# Fitting a minibinder to an Olleya lipocalin

A tyrosine near the end of the target chain sits among phenylalanines, forming an aromatic patch on a surface otherwise rich in aspartate and glutamate. The target is a lipocalin family protein from Olleya, possibly one domain of it, and the binder has 84 residues. All structures and binding effects here are model predictions, untested by experiment.

Target sequence: MKKLTLVFSLFSLILFSCGNDDDNGDSITQDPFIATWQYYKYFEDGTEIVLEDCETQSTFQVFENGDFMSTFYELDTNDDCQIEGTTNGTWENVGNGFYSTTFDGETVTSEVHFDGNTLYFEDVDGGITYRDVYIKI

Starting binder: DPALEEALDVLRERVERDPKLRERLKRRGRFRILRVEVDGRSFFFRVRLTDDDILYVRRQAPFPFAALVDEDDQETRRFERVPR

Co-folded model of the target and the binder:
Amino acid sequence: MKKLTLVFSLFSLILFSCGNDDDNGDSITQDPFIATWQYYKYFEDGTEIVLEDCETQSTFQVFENGDFMSTFYELDTNDDCQIEGTTNGTWENVGNGFYSTTFDGETVTSEVHFDGNTLYFEDVDGGITYRDVYIKI
Amino acid sequence: DPALEEALDVLRERVERDPKLRERLKRRGRFRILRVEVDGRSFFFRVRLTDDDILYVRRQAPFPFAALVDEDDQETRRFERVPR
Repeated sequence: MKKLTLVFSLFSLILFSCGNDDDNGDSITQDPFIATWQYYKYFEDGTEIVLEDCETQSTFQVFENGDFMSTFYELDTNDDCQIEGTTNGTWENVGNGFYSTTFDGETVTSEVHFDGNTLYFEDVDGGITYRDVYIKI
Repeated sequence: DPALEEALDVLRERVERDPKLRERLKRRGRFRILRVEVDGRSFFFRVRLTDDDILYVRRQAPFPFAALVDEDDQETRRFERVPR
């Protein structure tokens, strides 16, 4: 029933309010995900695969308003570094280190691991652990 | 997803028809991100080509997060032998 779903939604809102005093408002502390991030290092099964200079130009930006933009770079047919693609989407902190992004109606949720001025994502596919490391700029 | 299948076909044909792309894919030894557009949708893939001309493809989210995984689809990793 839709009424039961609404009750769970209200409960979730109450839990996120958690008795903090958000009404007094502006915290200088922002979500650590809000920054511009540059592709910094890449690992397979804990072994670094050195990125080419062109690949390190890839960035993504996380905006306070919930917007997200990424730009991937690769070499073209003349070995010149070019934008391979640019995307725009939205993001949400879904708690416990997990973040969701949505692009073109598809949502991906991943744990983000922050470490000083870096973050990394990991996934496992075909028995290989992939780690992509980004650095704040 | 029929658009994804078409995008994979377009990607394979692109790698088959472009020897400079094949050399670039082999030079790195792991993967590169390539974009294919089908009917106004952009698909991103992590692509590598082995010295034995086997093409590995994973669908890549259009941002730096983990690969897109569809629980109802097979693993989007594809292994294709590319003509020399």

That tyrosine is the target's Tyr134. Each step edits the binder's parent sequence, the best design so far.

## Step 1: R28Y and R46G

Binder loop residue Arg28 forms a salt bridge with target Glu55, while Arg46, on strand 2, grazes target Tyr130. Predicted binding is essentially unchanged, and the parent sequence stays. Tyr28 packs on target Glu52 and hydrogen-bonds to Glu74, perhaps offsetting the lost bridge. Gly46 makes no lasting contact.

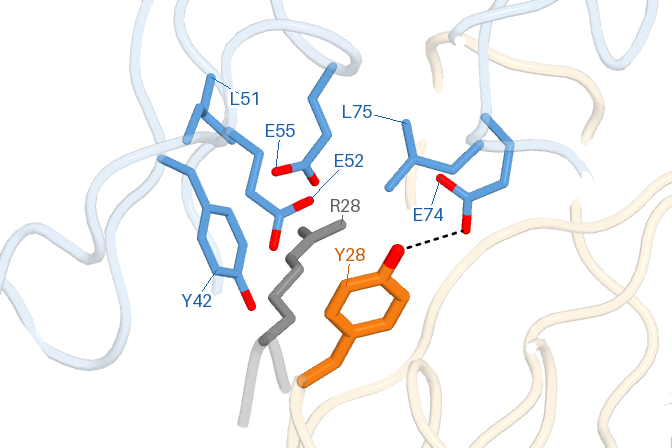
The R28Y edit near Glu52, Glu55 and Glu74, with the old side chain gray, the new one orange and target residues blue. Here and below, any dashes link polar atoms that lie close in one sampled model; the discussion ignores those that don't recur across predictions.

## Step 2: F63W

Phe63, in the binder loop after strand 3, rests on target Phe68 and Thr101. The edit ranks better and enters the parent sequence. The pose shifts, and Trp63 lies against target Tyr39, Ser58, Thr59, Phe60, Ser70, Phe72 and Tyr134. It hydrogen-bonds to Tyr134 and, through its backbone, to Ser70. The indole probably suits this patch because it combines a broad aromatic face with a hydrogen-bond donor.

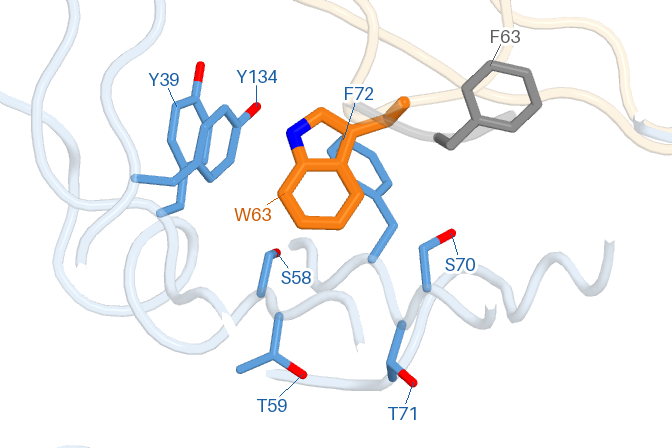
The F63W edit among target Tyr39, Ser58, Ser70, Phe72 and Tyr134.

## Step 3: R46Q

In the new pose, binder Arg46 forms salt bridges with target Asp123 and Asp125. Glutamine here is predicted to be deleterious and is dropped. It finds no stable partner, and the binder moves. Lost charge pairing is the likely cost, which would explain why removing this arginine in step 1, before it had these partners, appears harmless.

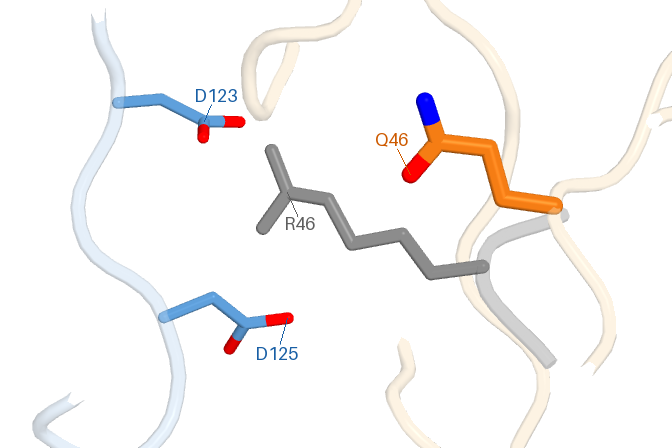
The R46Q edit beside target Asp123 and Asp125.

## Step 4: R46K and W63T

Binder Arg46 pairs with the same aspartates, and Trp63 covers the target patch around Phe72 and Tyr134. The variant ranks lower, leaving the parent sequence in place. In an altered pose, Lys46 holds neither aspartate despite its charge, and Thr63 touches target Phe68, Thr101 and Phe103 instead. Either loss could account for the decline.

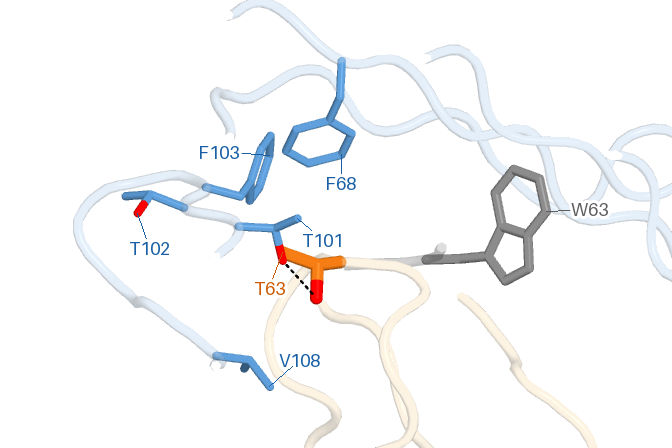
The W63T edit near target Phe68, Thr101 and Phe103, with the old binder laid onto the new pose.

## Step 5: P64Y

Binder loop residue Pro64 nestles against target Phe60, Phe68, Phe121 and Tyr134, with a backbone hydrogen bond to the last. Predicted binding is reduced, so proline stays. The pose changes and Tyr64 retains only the contacts with Tyr134. A compact ring seems to fit among the phenylalanines better than a long aromatic side chain.

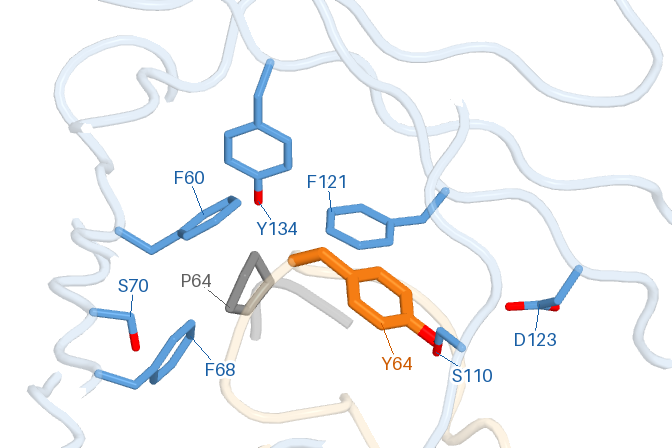
The P64Y edit amid target Phe60, Phe68, Phe121 and Tyr134.

## Step 6: P62G and F65I

In the same binder loop, Pro62 contacts target Thr87 and Phe103, and Phe65 contacts Phe68, Thr101 and Phe121. This pair ranks worse and is discarded. The binder repositions, with Gly62 only brushing Phe103 and Ile65 meeting target Ser110 and Phe121. A looser backbone, a smaller hydrophobic surface or both may be responsible.

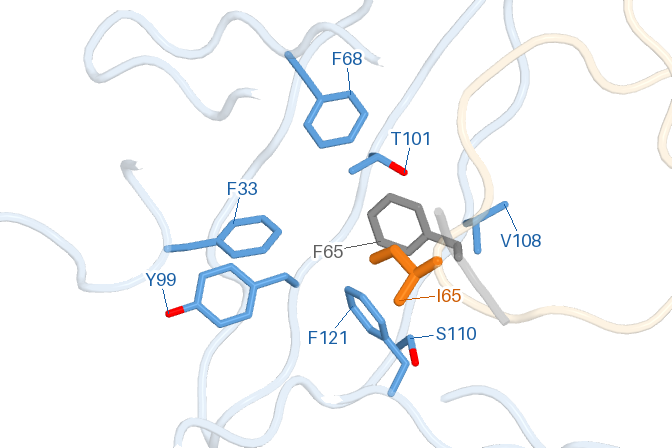
The F65I edit near target Phe68, Thr101, Ser110 and Phe121.

## Step 7: R28D and A67Q

Binder Arg28 now hydrogen-bonds to target Tyr39, leans on Tyr42 and pairs with Glu55. Loop residue Ala67 skims target Val108, Ser110 and Asp123. The variant is predicted to bind far better and becomes the parent sequence.

Gln67 packs on Val108 and hydrogen-bonds to Ser110, a plausible use of its hydrocarbon stem and polar tip. Asp28 has no persistent contact, but binder Arg30 takes over Glu55 and Arg14 gains target Glu74. Binder Arg46 gives up Asp123 and Asp125, so those bridges appear dispensable in this setting. Neither edit can be credited alone.

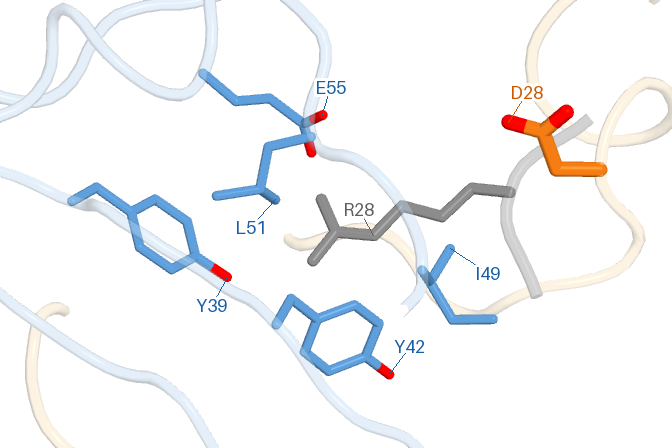
The R28D edit near target Tyr39, Tyr42 and Glu55.

## Step 8: A61V and L68W

Binder loop residue Ala61 sits on target Val108. Binder Leu68 rests on target Asp125 and makes a backbone hydrogen bond to Asp123. The design ranks far lower and is set aside. Val61 meets target Glu106 instead, Trp68 keeps the leucine's contacts, and binder Trp63 loses target Tyr39 and Phe60. Added bulk may unseat the loop between the edits.

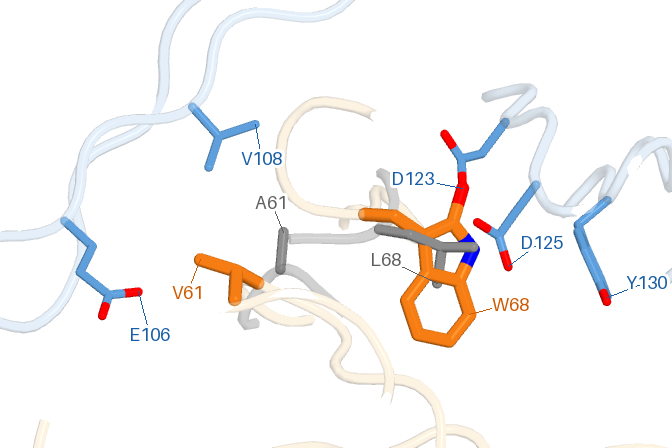
The L68W and A61V edits near target Glu106, Val108, Asp123 and Asp125.

## Step 9: I54S

Ile54, on binder strand 3, has no regular contact with the target. The edit is predicted to be neutral and is not carried forward. Serine makes no lasting contact either, as expected for a position outside the interface.

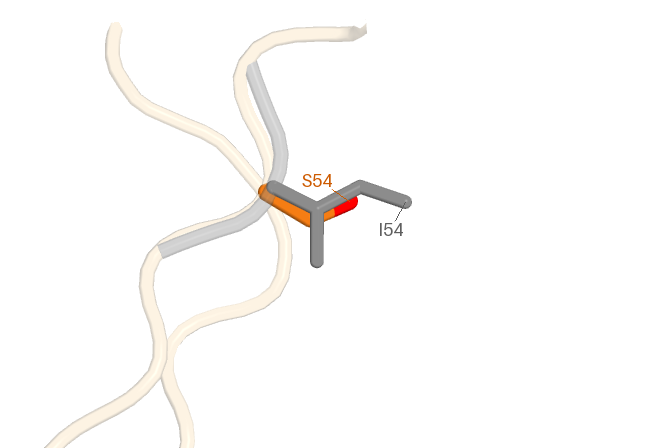
The I54S edit, with no target residue close enough to draw.

## Step 10: R30K and A66H

Binder loop residue Arg30 touches target Ile49 and pairs with Glu55, while Ala66 lies against target Phe121 and Glu122. Predicted binding is greatly reduced, and the parent sequence stands. Lys30 preserves the arginine's contacts and adds target Tyr42. His66 packs on and hydrogen-bonds to target Asp132, which loses its bridge to binder Arg46. This makes histidine the likelier cause, though it is not tested alone.

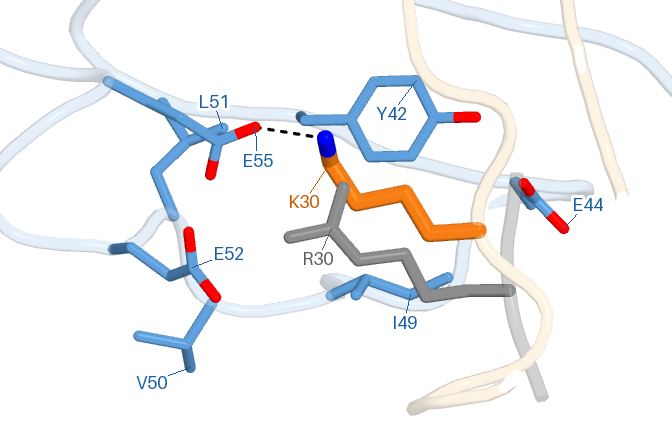
The R30K edit near target Tyr42, Ile49 and Glu55.

## Step 11: L34F and R35L

On binder strand 1, Leu34 grazes target Glu74. Arg35 lies along target Phe72, Glu84 and Gly85, with hydrogen bonds to Glu74 through its own backbone and to the backbone of Glu84. The pair ranks much worse and is rejected. Phe34 hardly reaches Glu84, and Leu35 contacts only that residue. Arginine's length and polar end are probably missed, although the phenylalanine may contribute.

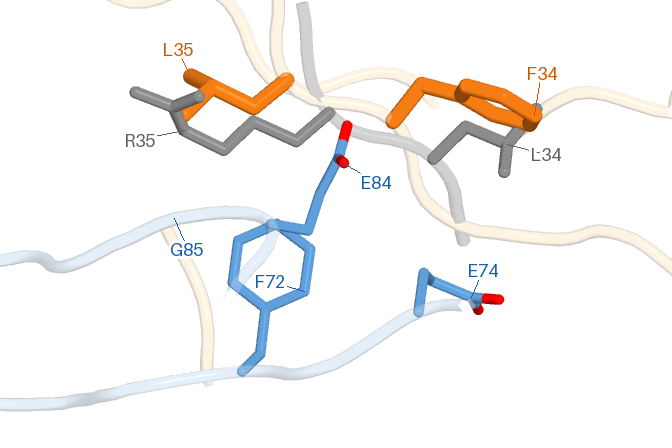
The R35L and L34F edits near target Phe72, Glu74, Glu84 and Gly85.

## Step 12: R14K and R32W

Arg14, on binder helix 1, pairs with target Glu74, and Arg32, on strand 1, with Glu52. Predicted binding is improved, and both edits join the parent sequence. Lys14 bridges target Glu74 and Glu84, while Trp32 packs on Glu52 and Glu55. The extra charge pairing may help, as may the indole's contact with the glutamates, whose stems are nonpolar.

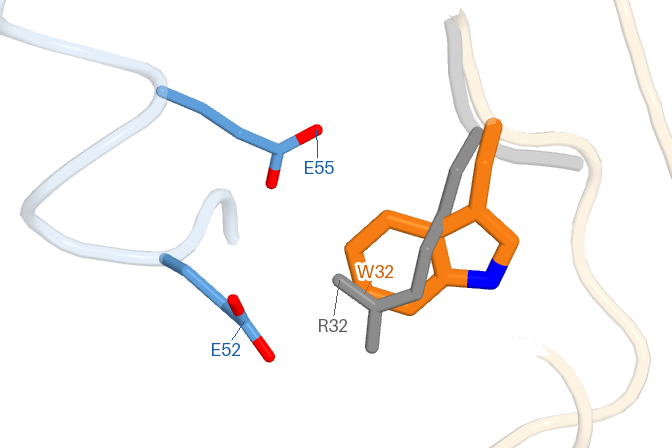
The R32W edit beside target Glu52 and Glu55.

## Step 13: A61Q and Q67M

Binder Ala61 and Gln67 both touch target Val108, and Gln67 hydrogen-bonds to Ser110. The result ranks far lower, so neither edit is kept. Gln61 extends to target Glu106, while Met67 keeps Val108 but loses the hydrogen bond. That loss may matter, as may crowding at binder position 61, also enlarged in step 8.

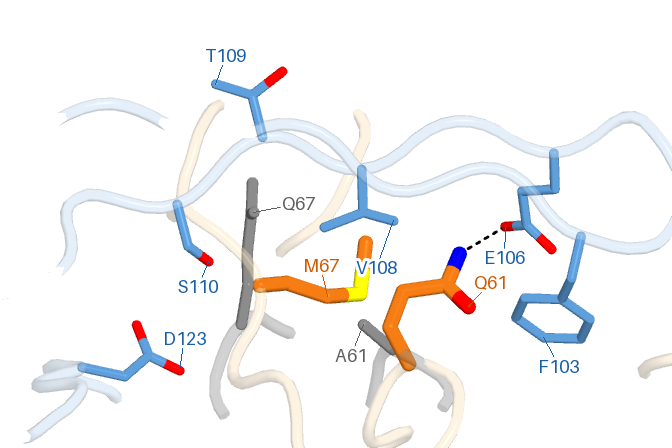
The Q67M and A61Q edits near target Glu106, Val108 and Ser110.

## Step 14: R30E and R58W

Binder Arg30 contacts target Tyr42 and Ile49 and pairs with Glu55. Arg58, on binder strand 3, pairs with target Asp125. The variant is predicted to bind much worse and is dropped. The pose shifts, Glu30 retains only Ile49, and Trp58 finds no firm hold. Removing positive charges and adding a negative one probably suits this acidic surface poorly.

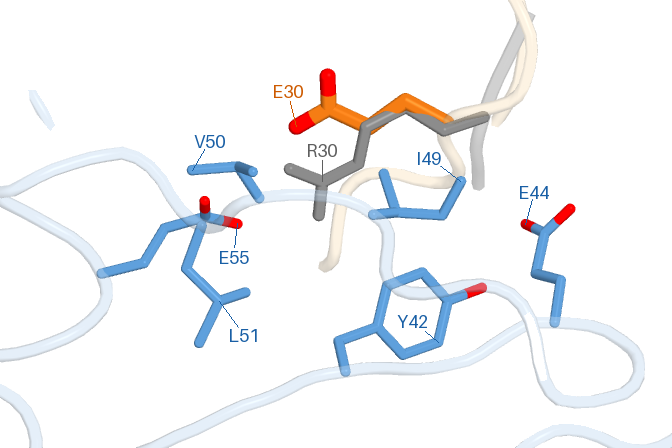
The R30E edit near target Tyr42, Ile49 and Glu55.

## Step 15: W32T and P64G

Binder Trp32 lies on target Glu52 and Glu55, and Pro64 occupies the aromatic cluster beside target Tyr134. Together the edits are predicted to be strongly deleterious, and the parent sequence is retained. In a shifted pose, Thr32 just brushes Glu55, and Gly64 scarcely meets target Asp132 and Tyr134. Both sites lose packing, and glycine probably loosens the loop too.

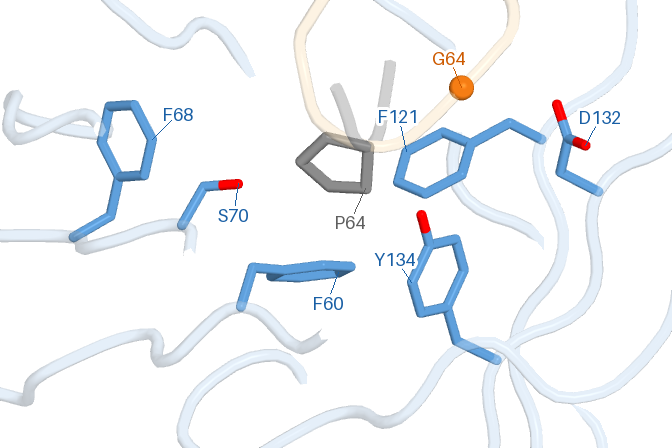
The P64G edit near target Phe60, Phe68, Phe121 and Tyr134.

## Step 16: W63H

Binder Trp63 still spans the patch bounded by target Tyr39, Phe60, Phe72 and Tyr134. Histidine ranks worse and is not adopted. It keeps the hydrogen bonds to target Ser70 and Tyr134 but loses packing on Tyr39, Thr59, Phe60 and Ser70. With phenylalanine also ranking below tryptophan, ring size appears to matter as well as hydrogen bonding.

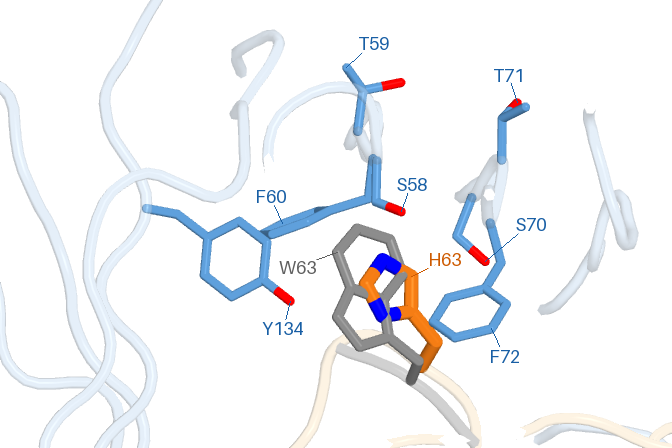
The W63H edit among target Ser58, Phe60, Ser70, Phe72 and Tyr134.

## The resulting design

The best design comes from step 12 and carries R14K, R28D, R32W, F63W and A67Q. It ranks far higher than the start, and its interface is predicted with confidence.

Final binder: DPALEEALDVLREKVERDPKLRERLKRDGRFWILRVEVDGRSFFFRVRLTDDDILYVRRQAPWPFAQLVDEDDQETRRFERVPR

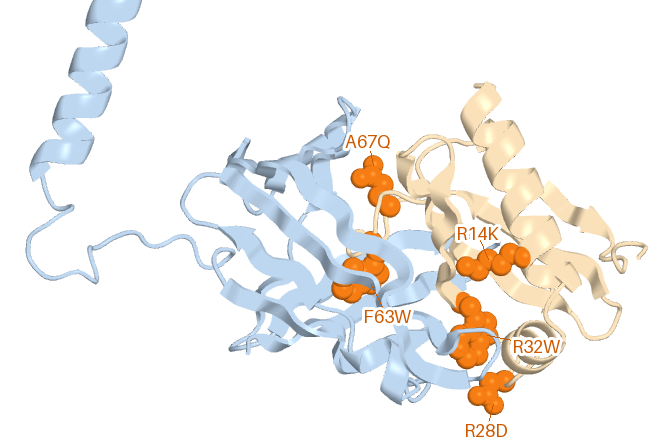
The final complex, with the target pale blue, the binder pale orange and side chains that differ from the start as orange spheres.

## What the target wants

The predictions favor a closely fitted binder loop on the aromatic patch around target Tyr134. Single edits give the firmest support to a broad, hydrogen-bonding tryptophan at binder position 63 and a compact proline at 64. Paired edits suggest keeping binder Pro62 and Phe65 for hydrophobic packing, small alanines at 61 and 66, and a polar glutamine at 67 for target Ser110.

Around this loop, the modelled interface favors positive side chains facing target acids: binder Lys14 toward Glu74 and Glu84, Arg30 toward Glu55, Arg35 toward Glu84, Arg46 toward Asp132 and Arg58 toward Asp125. Not every arginine is needed, since the best design has aspartate at 28 and a packing tryptophan at 32. The predictions argue against shrinking the residue at 63, replacing the loop's prolines, crowding its alanines, or removing well-placed arginines without a compensating contact.